# Antibody substitutions against a SnoaL-like domain-containing protein

The target is a bacterial SnoaL-like domain-containing protein: MHIDAAAFSADWVRAWNEHDVDAVLEHFDDEVVFTSPVALKVAPQTGGVVRGKAALREYWTAALAGIPDLRFTVERVYQGIDTVVIAYRNQNGGLVSEVLRFNDAGLVVEGHGTYAPADTAS

Starting antibody Fv, numbered sequentially along each chain: VH: QVQLVQSGAEVKKPGSSVKVSCKASGYTFTSHYIHWVRQAPGQGLEWMGIILPKHGLTYYNQRFKGRVTITADESTSTAYMELSSLRSEDTAVYYCARVNSKLGAFDYWGQGTLVTVSS VL: DIVMTQTPLSLSVTPGQPASISCRSSQSLDNGLWPTNLHWYLQKPGQSPQLLIYKVSNRASGVPDRFSGSGSGTDFTLKISRVEAEDVGVYYCMQGYIPPVTFGQGTKLEIK

Folding the sequences together gives this model.
Amino acid sequence: MHIDAAAFSADWVRAWNEHDVDAVLEHFDDEVVFTSPVALKVAPQTGGVVRGKAALREYWTAALAGIPDLRFTVERVYQGIDTVVIAYRNQNGGLVSEVLRFNDAGLVVEGHGTYAPADTAS
Amino acid sequence: QVQLVQSGAEVKKPGSSVKVSCKASGYTFTSHYIHWVRQAPGQGLEWMGIILPKHGLTYYNQRFKGRVTITADESTSTAYMELSSLRSEDTAVYYCARVNSKLGAFDYWGQGTLVTVSS
Amino acid sequence: DIVMTQTPLSLSVTPGQPASISCRSSQSLDNGLWPTNLHWYLQKPGQSPQLLIYKVSNRASGVPDRFSGSGSGTDFTLKISRVEAEDVGVYYCMQGYIPPVTFGQGTKLEIK
């Protein structure tokens, strides 16, 4: 099954910029595994690995409480086999790549938030 | 001009509930987080929770989980904080505060609502 | 929860003299990814708190340049280069990055 990376990323960024966690999660499988360096700080009990949609909802809601100015601008979308990478800038100009793997039902089953170091080289 | 106007002071008995209102004006109500913060007499500030009115997204300080409910009414541009099972230590001034979307900090605060819990 | 510790808790200053308030967090507020959400508020007598400094070192609109913020990691400082009478009140630091949001216990500034 092909994932329409352009359509997915458009809805994904809209939902994030509305801070609509439940709309983002509609793309996700109940058994999703999501990793992020931010989870080490916001949900340290996870060790940076968030398992399951309910835990992911709690983690993202907590993160937004700490980052109420969150806003993403998509720069590039990459389409792979069952995988989409969304490269974007956050509200501070920081570069982020979201790596998302889909199951056969078209739901995200594995995700990785990855961050460029602060852009001292730009 | 951004304003947050809160409901008036209340005296409550232990075990009852209180619902404090916070009416917003001068900005797009649905697009800014509202936080609730309380200040016991002679004490510092204690964060209670947050709401984004657009989607009803809420997050509570776990210290209050089960006792606090934060809601918003878009049609009246009003946020509410309800605290149940009141105890004498819940006597405090309760503030609502708006988050500035660009700064990530509380730029406007309500005037405060004194809630007194006494037998 | 992150504990925010302010020193001193009380400060009496002759007008025109400098003042300095320390805020220390129980764990690092740096994440290497985003600006540190460490903010300073002033609560003047009989008033609600008002924003002074956001994200460590940025003055809010209308805040005089005699106020400055600095720091990183666990140690943050608010400085007033020349204290004026309208600076009287209680100063609070606040971290917003790691829920729950927590405040320092406050520093009361008085004019001597």

None of these antibodies has been made or tested; all structures and binding effects are computed predictions.

## Round 1

Is heavy-chain Ser101 to Ile affinity-enhancing, affinity-reducing or neutral?

Affinity-reducing, by prediction. This CDR-H3 serine only grazes target Asp69, and the variant cannot be placed reliably on the target. A branched hydrocarbon may be a poor neighbor for that carboxylate. The starting design remains the incumbent, the best so far.

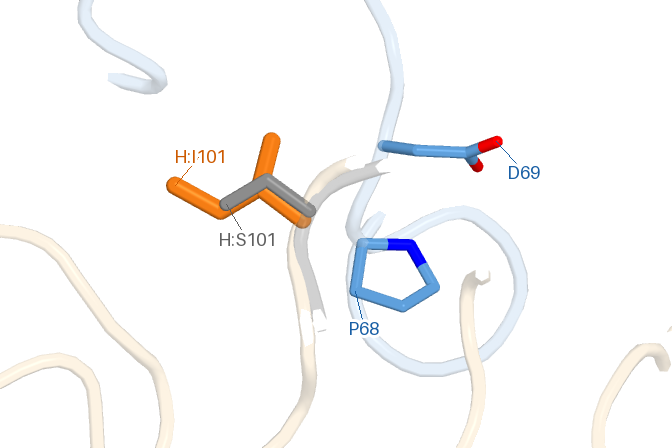
Heavy-chain Ser101 (gray) to Ile (orange), with target Pro68 and Asp69 (blue). Each close-up shows one of several predicted models, with close polar atoms joined by dashes; some don't hold up in repeat predictions, and the text doesn't count them.

## Round 2

Which label fits heavy-chain His55 to Gly with light-chain Trp34 to Phe: beneficial, detrimental or neutral?

Detrimental to predicted binding, so neither is kept. In CDR-H2, His55 hydrogen-bonds to the backbone of target Glu18 and rests against Glu18 and Asp20. In CDR-L1, Trp34 meets target Val38, Ile67 and Tyr115. Both side chains shrink, but the variant's placement is uncertain, and this round cannot separate their effects.

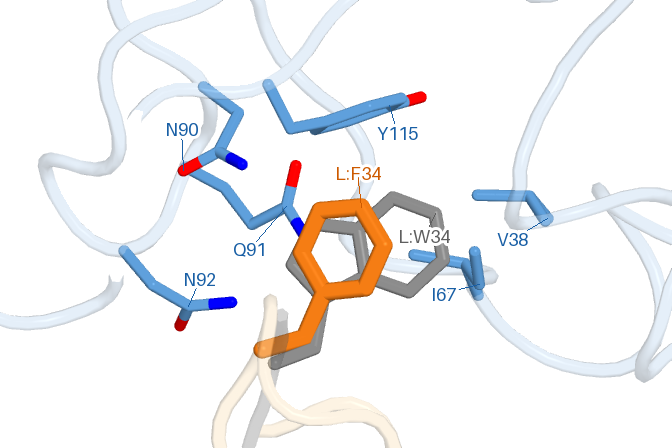
Light-chain Trp34 to Phe, with target Val38, Ile67 and Tyr115.

## Round 3

Is heavy-chain Tyr59 to Pro with heavy-chain Ser101 to Thr worth pursuing?

No, it is predicted to bind far worse. Tyr59 in CDR-H2 lies along a target helix at Thr61, Ala62 and Ala65; the variant yields no trustworthy complex. Proline may distort the backbone, threonine may fit poorly beside target Asp69, or both.

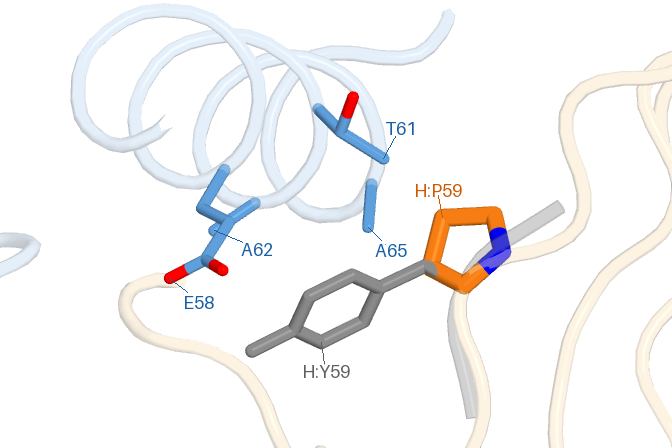
Heavy-chain Tyr59 to Pro, with target Thr61, Ala62 and Ala65.

## Round 4

Does light-chain Ile98 to Leu improve or worsen binding?

It greatly worsens predicted binding. Ile98 in CDR-L3 only brushes target Lys41, yet its isomer leaves the antibody without a dependable placement. So marginal a contact does not explain the loss.

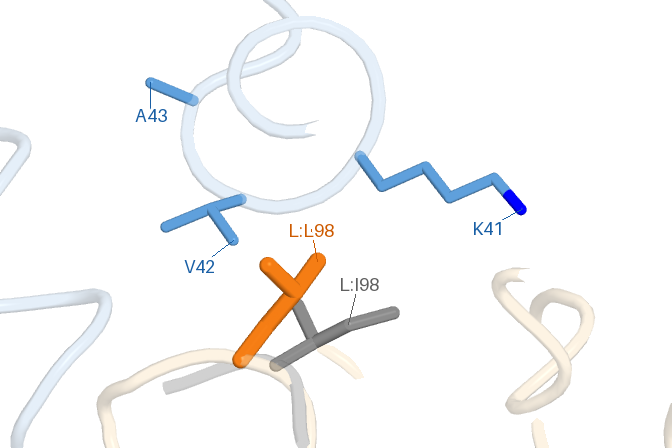
Light-chain Ile98 to Leu, with target Lys41, Val42 and Ala43.

## Round 5

Which word fits binding after light-chain Ile98 to Asp: stronger or weaker?

Far weaker, as modelled. Aspartate could in principle pair with target Lys41, but no reliable complex emerges. Since leucine also fares badly, isoleucine's particular shape may support the loop. Ile98 stays.

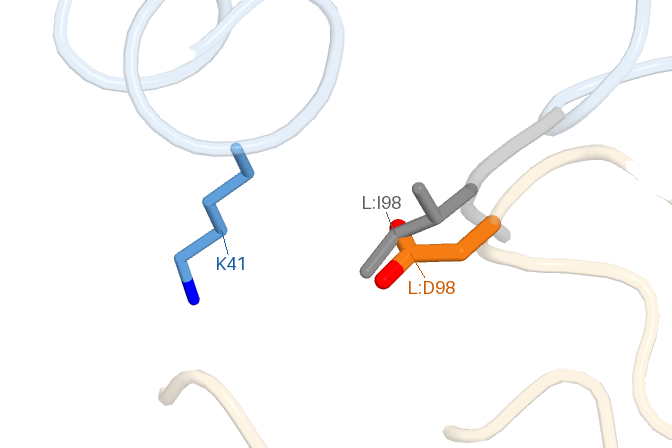
Light-chain Ile98 to Asp, with target Lys41.

## Round 6

Is light-chain Trp34 to Phe alone affinity-enhancing, affinity-reducing or neutral?

About neutral in the prediction, so the incumbent stands. The smaller ring still meets target Val38 and Ile67, and trades Tyr115 for Asn90. Either aromatic seems adequate in this background, which points to heavy-chain His55 to Gly as the likelier liability in round 2.

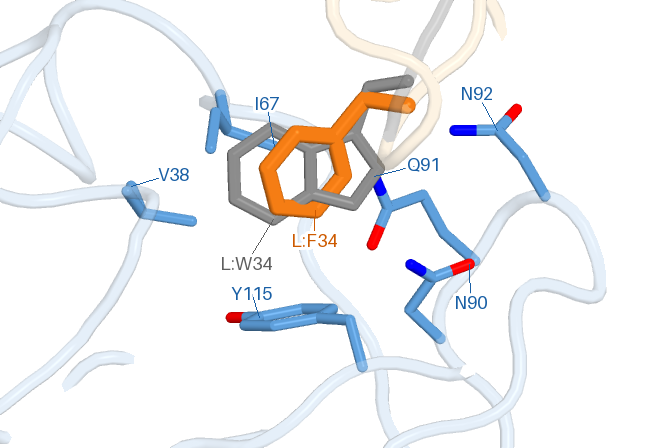
Light-chain Trp34 to Phe, with target Val38, Ile67, Asn90 and Tyr115.

## Round 7

Which label fits light-chain Leu33 to Phe: beneficial, detrimental or neutral?

Beneficial to predicted binding. Leucine at this CDR-L1 position leans against target Tyr115; phenylalanine keeps that contact and also reaches Pro37. Aromatic faces sit well against proline rings, so broader nonpolar coverage plausibly explains the gain. This variant becomes the incumbent.

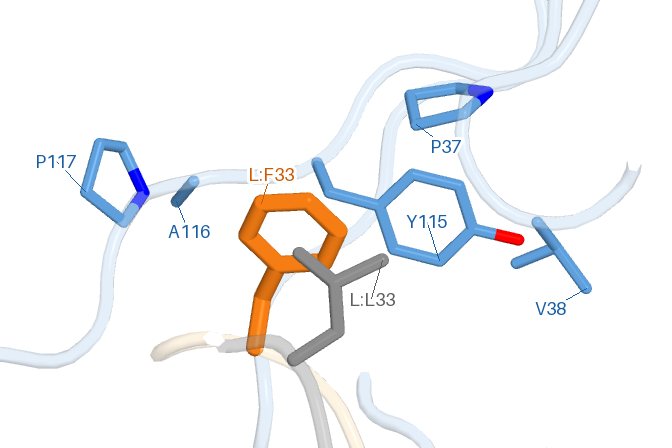
Light-chain Leu33 to Phe, with target Pro37, Val38 and Tyr115.

## Round 8

Is heavy-chain Tyr59 to Leu with light-chain Tyr97 to Arg worth pursuing?

Yes, it is predicted to bind better, and both substitutions carry forward. Leu59 keeps target Thr61 but gives up Ala62 and Ala65. Arg97 in CDR-L3 preserves tyrosine's contact with target Lys41 and adds a hydrogen bond to its backbone, a natural role for a strong donor.

Elsewhere, heavy-chain Ser101 settles against target Pro68 and Asp69, and light-chain Asn31 against target Lys41. Packing is lost between heavy-chain Tyr33 and target His19 and between light-chain Pro35 and target Asn92, as is the salt bridge from light-chain Lys55 to target Asp69. Neither substitution can be credited alone.

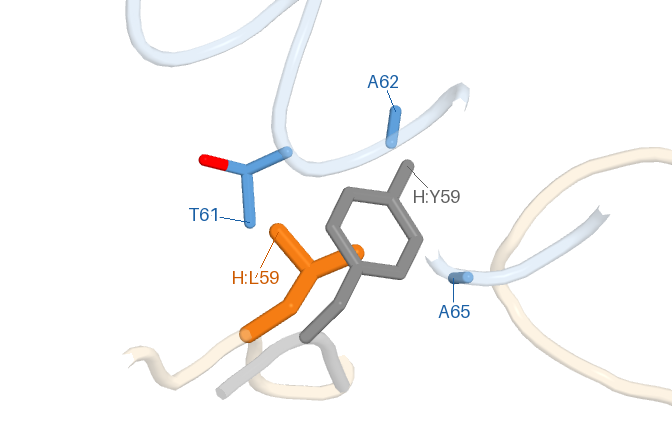
Heavy-chain Tyr59 to Leu, with target Thr61, Ala62 and Ala65.

## Round 9

On this incumbent, does light-chain Trp34 to Phe improve or worsen binding?

It worsens predicted binding, so Trp34 stays. Both rings touch target Val38 and Ile67, leaving the difference unexplained by contacts. A substitution that is neutral in one background can be costly in another.

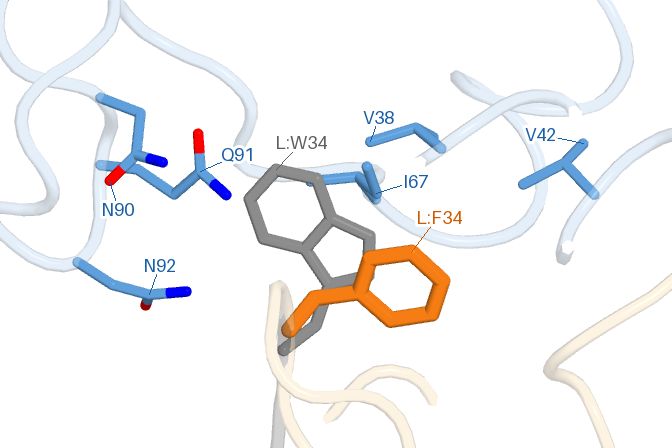
Light-chain Trp34 to Phe, with target Val38, Val42 and Ile67.

## Round 10

Is binding stronger or weaker with heavy-chain His55 to Leu?

Much weaker, by prediction. The variant has no convincing placement, and leucine's side chain cannot reproduce histidine's hydrogen bond to the backbone of target Glu18. Together with round 2, this suggests that the acidic patch at Glu18 and Asp20 prefers a polar donor.

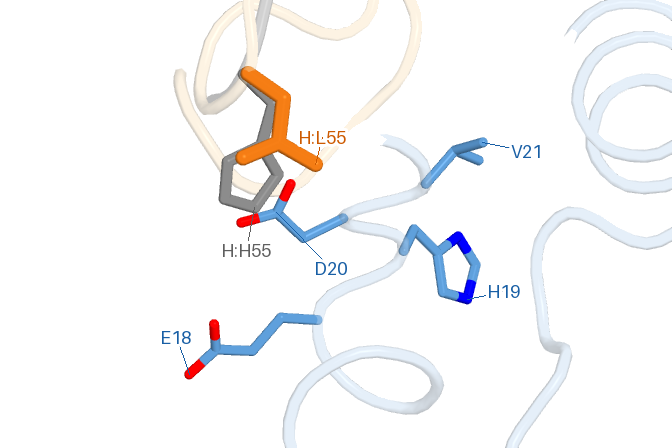
Heavy-chain His55 to Leu, overlaid on the incumbent's pose, with target Glu18 and Asp20.

## Round 11

Is heavy-chain Ser101 to Val affinity-enhancing, affinity-reducing or neutral?

Strongly affinity-reducing, as computed. Serine now nestles against target Pro68 and Asp69, while valine gives no dependable complex. Like isoleucine and threonine, valine branches next to the backbone, which may crowd this spot.

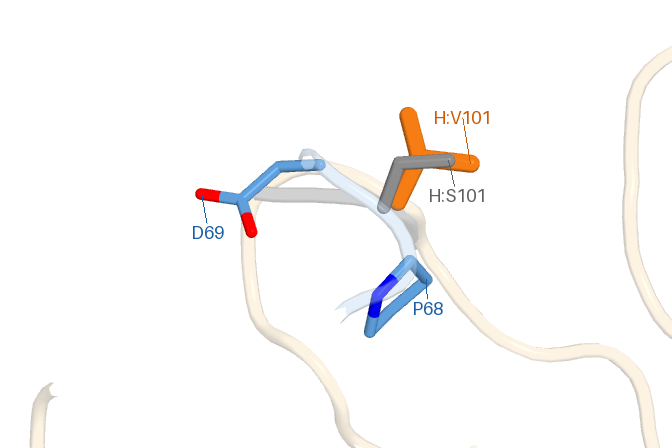
Heavy-chain Ser101 to Val, with target Pro68 and Asp69.

## Round 12

Which label fits light-chain Gly96 to Asn: beneficial, detrimental or neutral?

Highly detrimental to predicted binding. Gly96 in CDR-L3 scarcely reaches target Gly66, and the variant's position is unresolved. The contacts explain little, though the loop may need glycine's small size or backbone freedom.

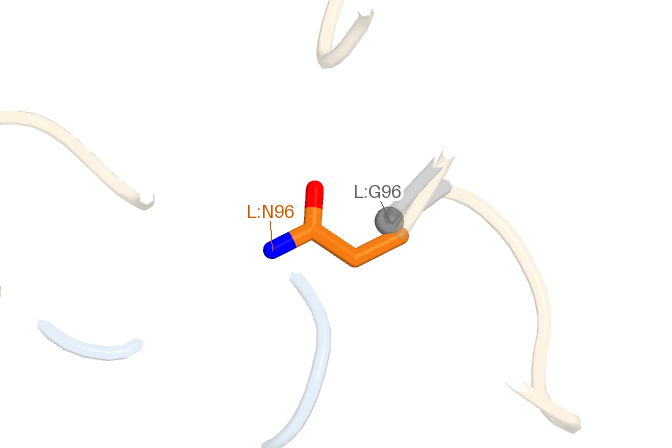
Light-chain Gly96 to Asn, overlaid on the incumbent's pose, with no target residue near enough to draw.

## Round 13

Is heavy-chain Ser101 to Tyr with light-chain Arg97 to Ala worth pursuing?

No, it is expected to bind worse. Tyr101 retains contact with target Pro68 and Asp69, so bulk alone seems not to prevent docking. Ala97 loses the hydrogen bond and packing with target Lys41 and merely skims Val42. That loss is a plausible cause, but the pairing leaves it unproven.

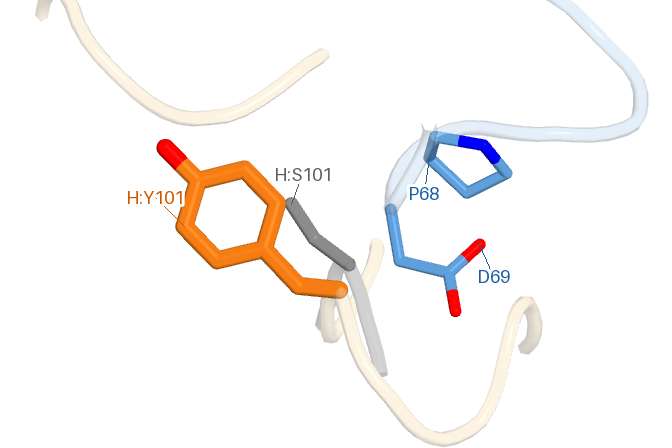
Heavy-chain Ser101 to Tyr, with target Pro68 and Asp69.

## Round 14

Does heavy-chain Ser101 to Glu improve or worsen binding?

It sharply worsens predicted binding. No reliable arrangement emerges, but glutamate would bring a negative charge to where neutral serine meets target Pro68 and Asp69. Repulsion from Asp69 may compound the difficulty of replacing serine here.

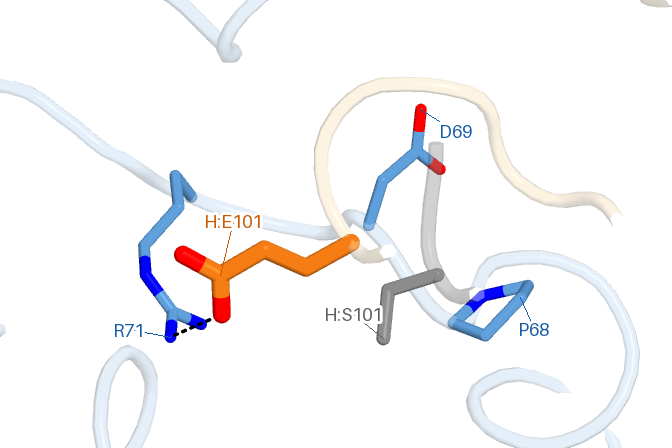
Heavy-chain Ser101 to Glu, with target Pro68, Asp69 and Arg71.

## Round 15

Is binding stronger or weaker with heavy-chain Tyr33 to Leu?

Far weaker in the prediction, and the incumbent holds. Tyr33 in CDR-H1 hydrogen-bonds to target His19 and lies against Pro68. The variant cannot be positioned with confidence, probably because leucine lacks both the hydroxyl and the ring that link these target loops.

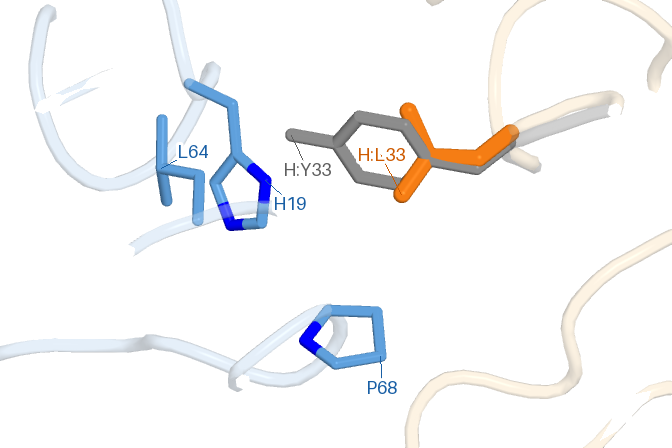
Heavy-chain Tyr33 to Leu, overlaid on the incumbent's pose, with target His19, Leu64 and Pro68.

## Round 16

Is light-chain Asn31 to Asp affinity-enhancing, affinity-reducing or neutral?

Affinity-enhancing, by prediction, and it is kept. Both side chains at this CDR-L1 position touch target Lys41, but aspartate adds a complementary charge with little change in shape. The backbones of light-chain Ser28 and Asp30 now hydrogen-bond to that lysine, and light-chain Ile98 closes against it. The charge may help draw the lysine into this cradle.

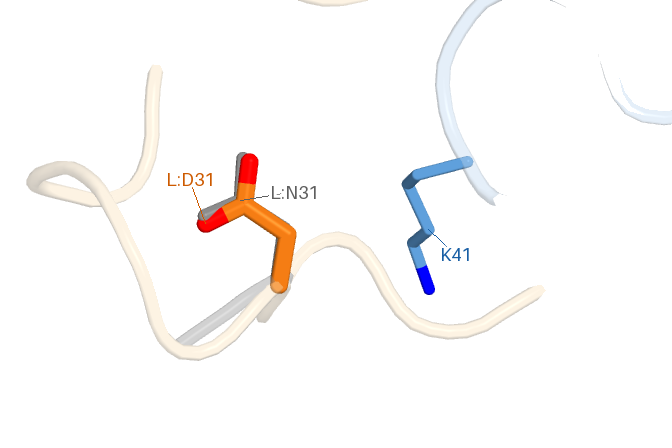
Light-chain Asn31 to Asp, with target Lys41.

## What this target wants

The best design carries heavy-chain Leu59 and light-chain Asp31, Phe33 and Arg97, and is predicted to bind far better than the start, with a confidently modelled interface.

Its sequence: VH: QVQLVQSGAEVKKPGSSVKVSCKASGYTFTSHYIHWVRQAPGQGLEWMGIILPKHGLTLYNQRFKGRVTITADESTSTAYMELSSLRSEDTAVYYCARVNSKLGAFDYWGQGTLVTVSS VL: DIVMTQTPLSLSVTPGQPASISCRSSQSLDDGFWPTNLHWYLQKPGQSPQLLIYKVSNRASGVPDRFSGSGSGTDFTLKISRVEAEDVGVYYCMQGRIPPVTFGQGTKLEIK

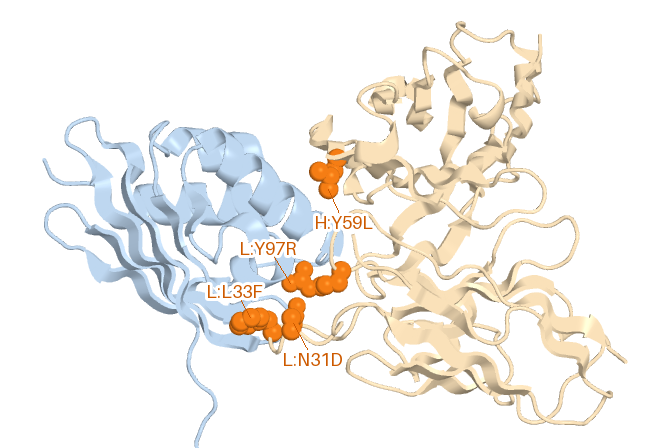
The final complex, with the target pale blue, the antibody pale orange and side chains differing from the start as orange spheres.

On the light chain, the predictions favor aromatics over the target's nonpolar patch: Phe33 against Pro37, Val38 and Tyr115, and Trp34 against Val38 and Ile67. Around target Lys41, they favor acidic Asp31 and branched Ile98. Light-chain Arg97 and heavy-chain Leu59 are supported only as a pair, and the arginine's contacts with the target do not persist in the final model.

On the heavy chain, they favor hydrogen-bonding rings, Tyr33 toward target His19 and His55 toward the backbone of target Glu18, along with small, neutral Ser101 beside target Pro68 and Asp69.

They disfavor leucine in place of either of those rings, isoleucine, valine or glutamate at heavy-chain 101, asparagine at light-chain 96, and leucine or aspartate at light-chain 98. Even a position that hardly meets the target may have little tolerance for change.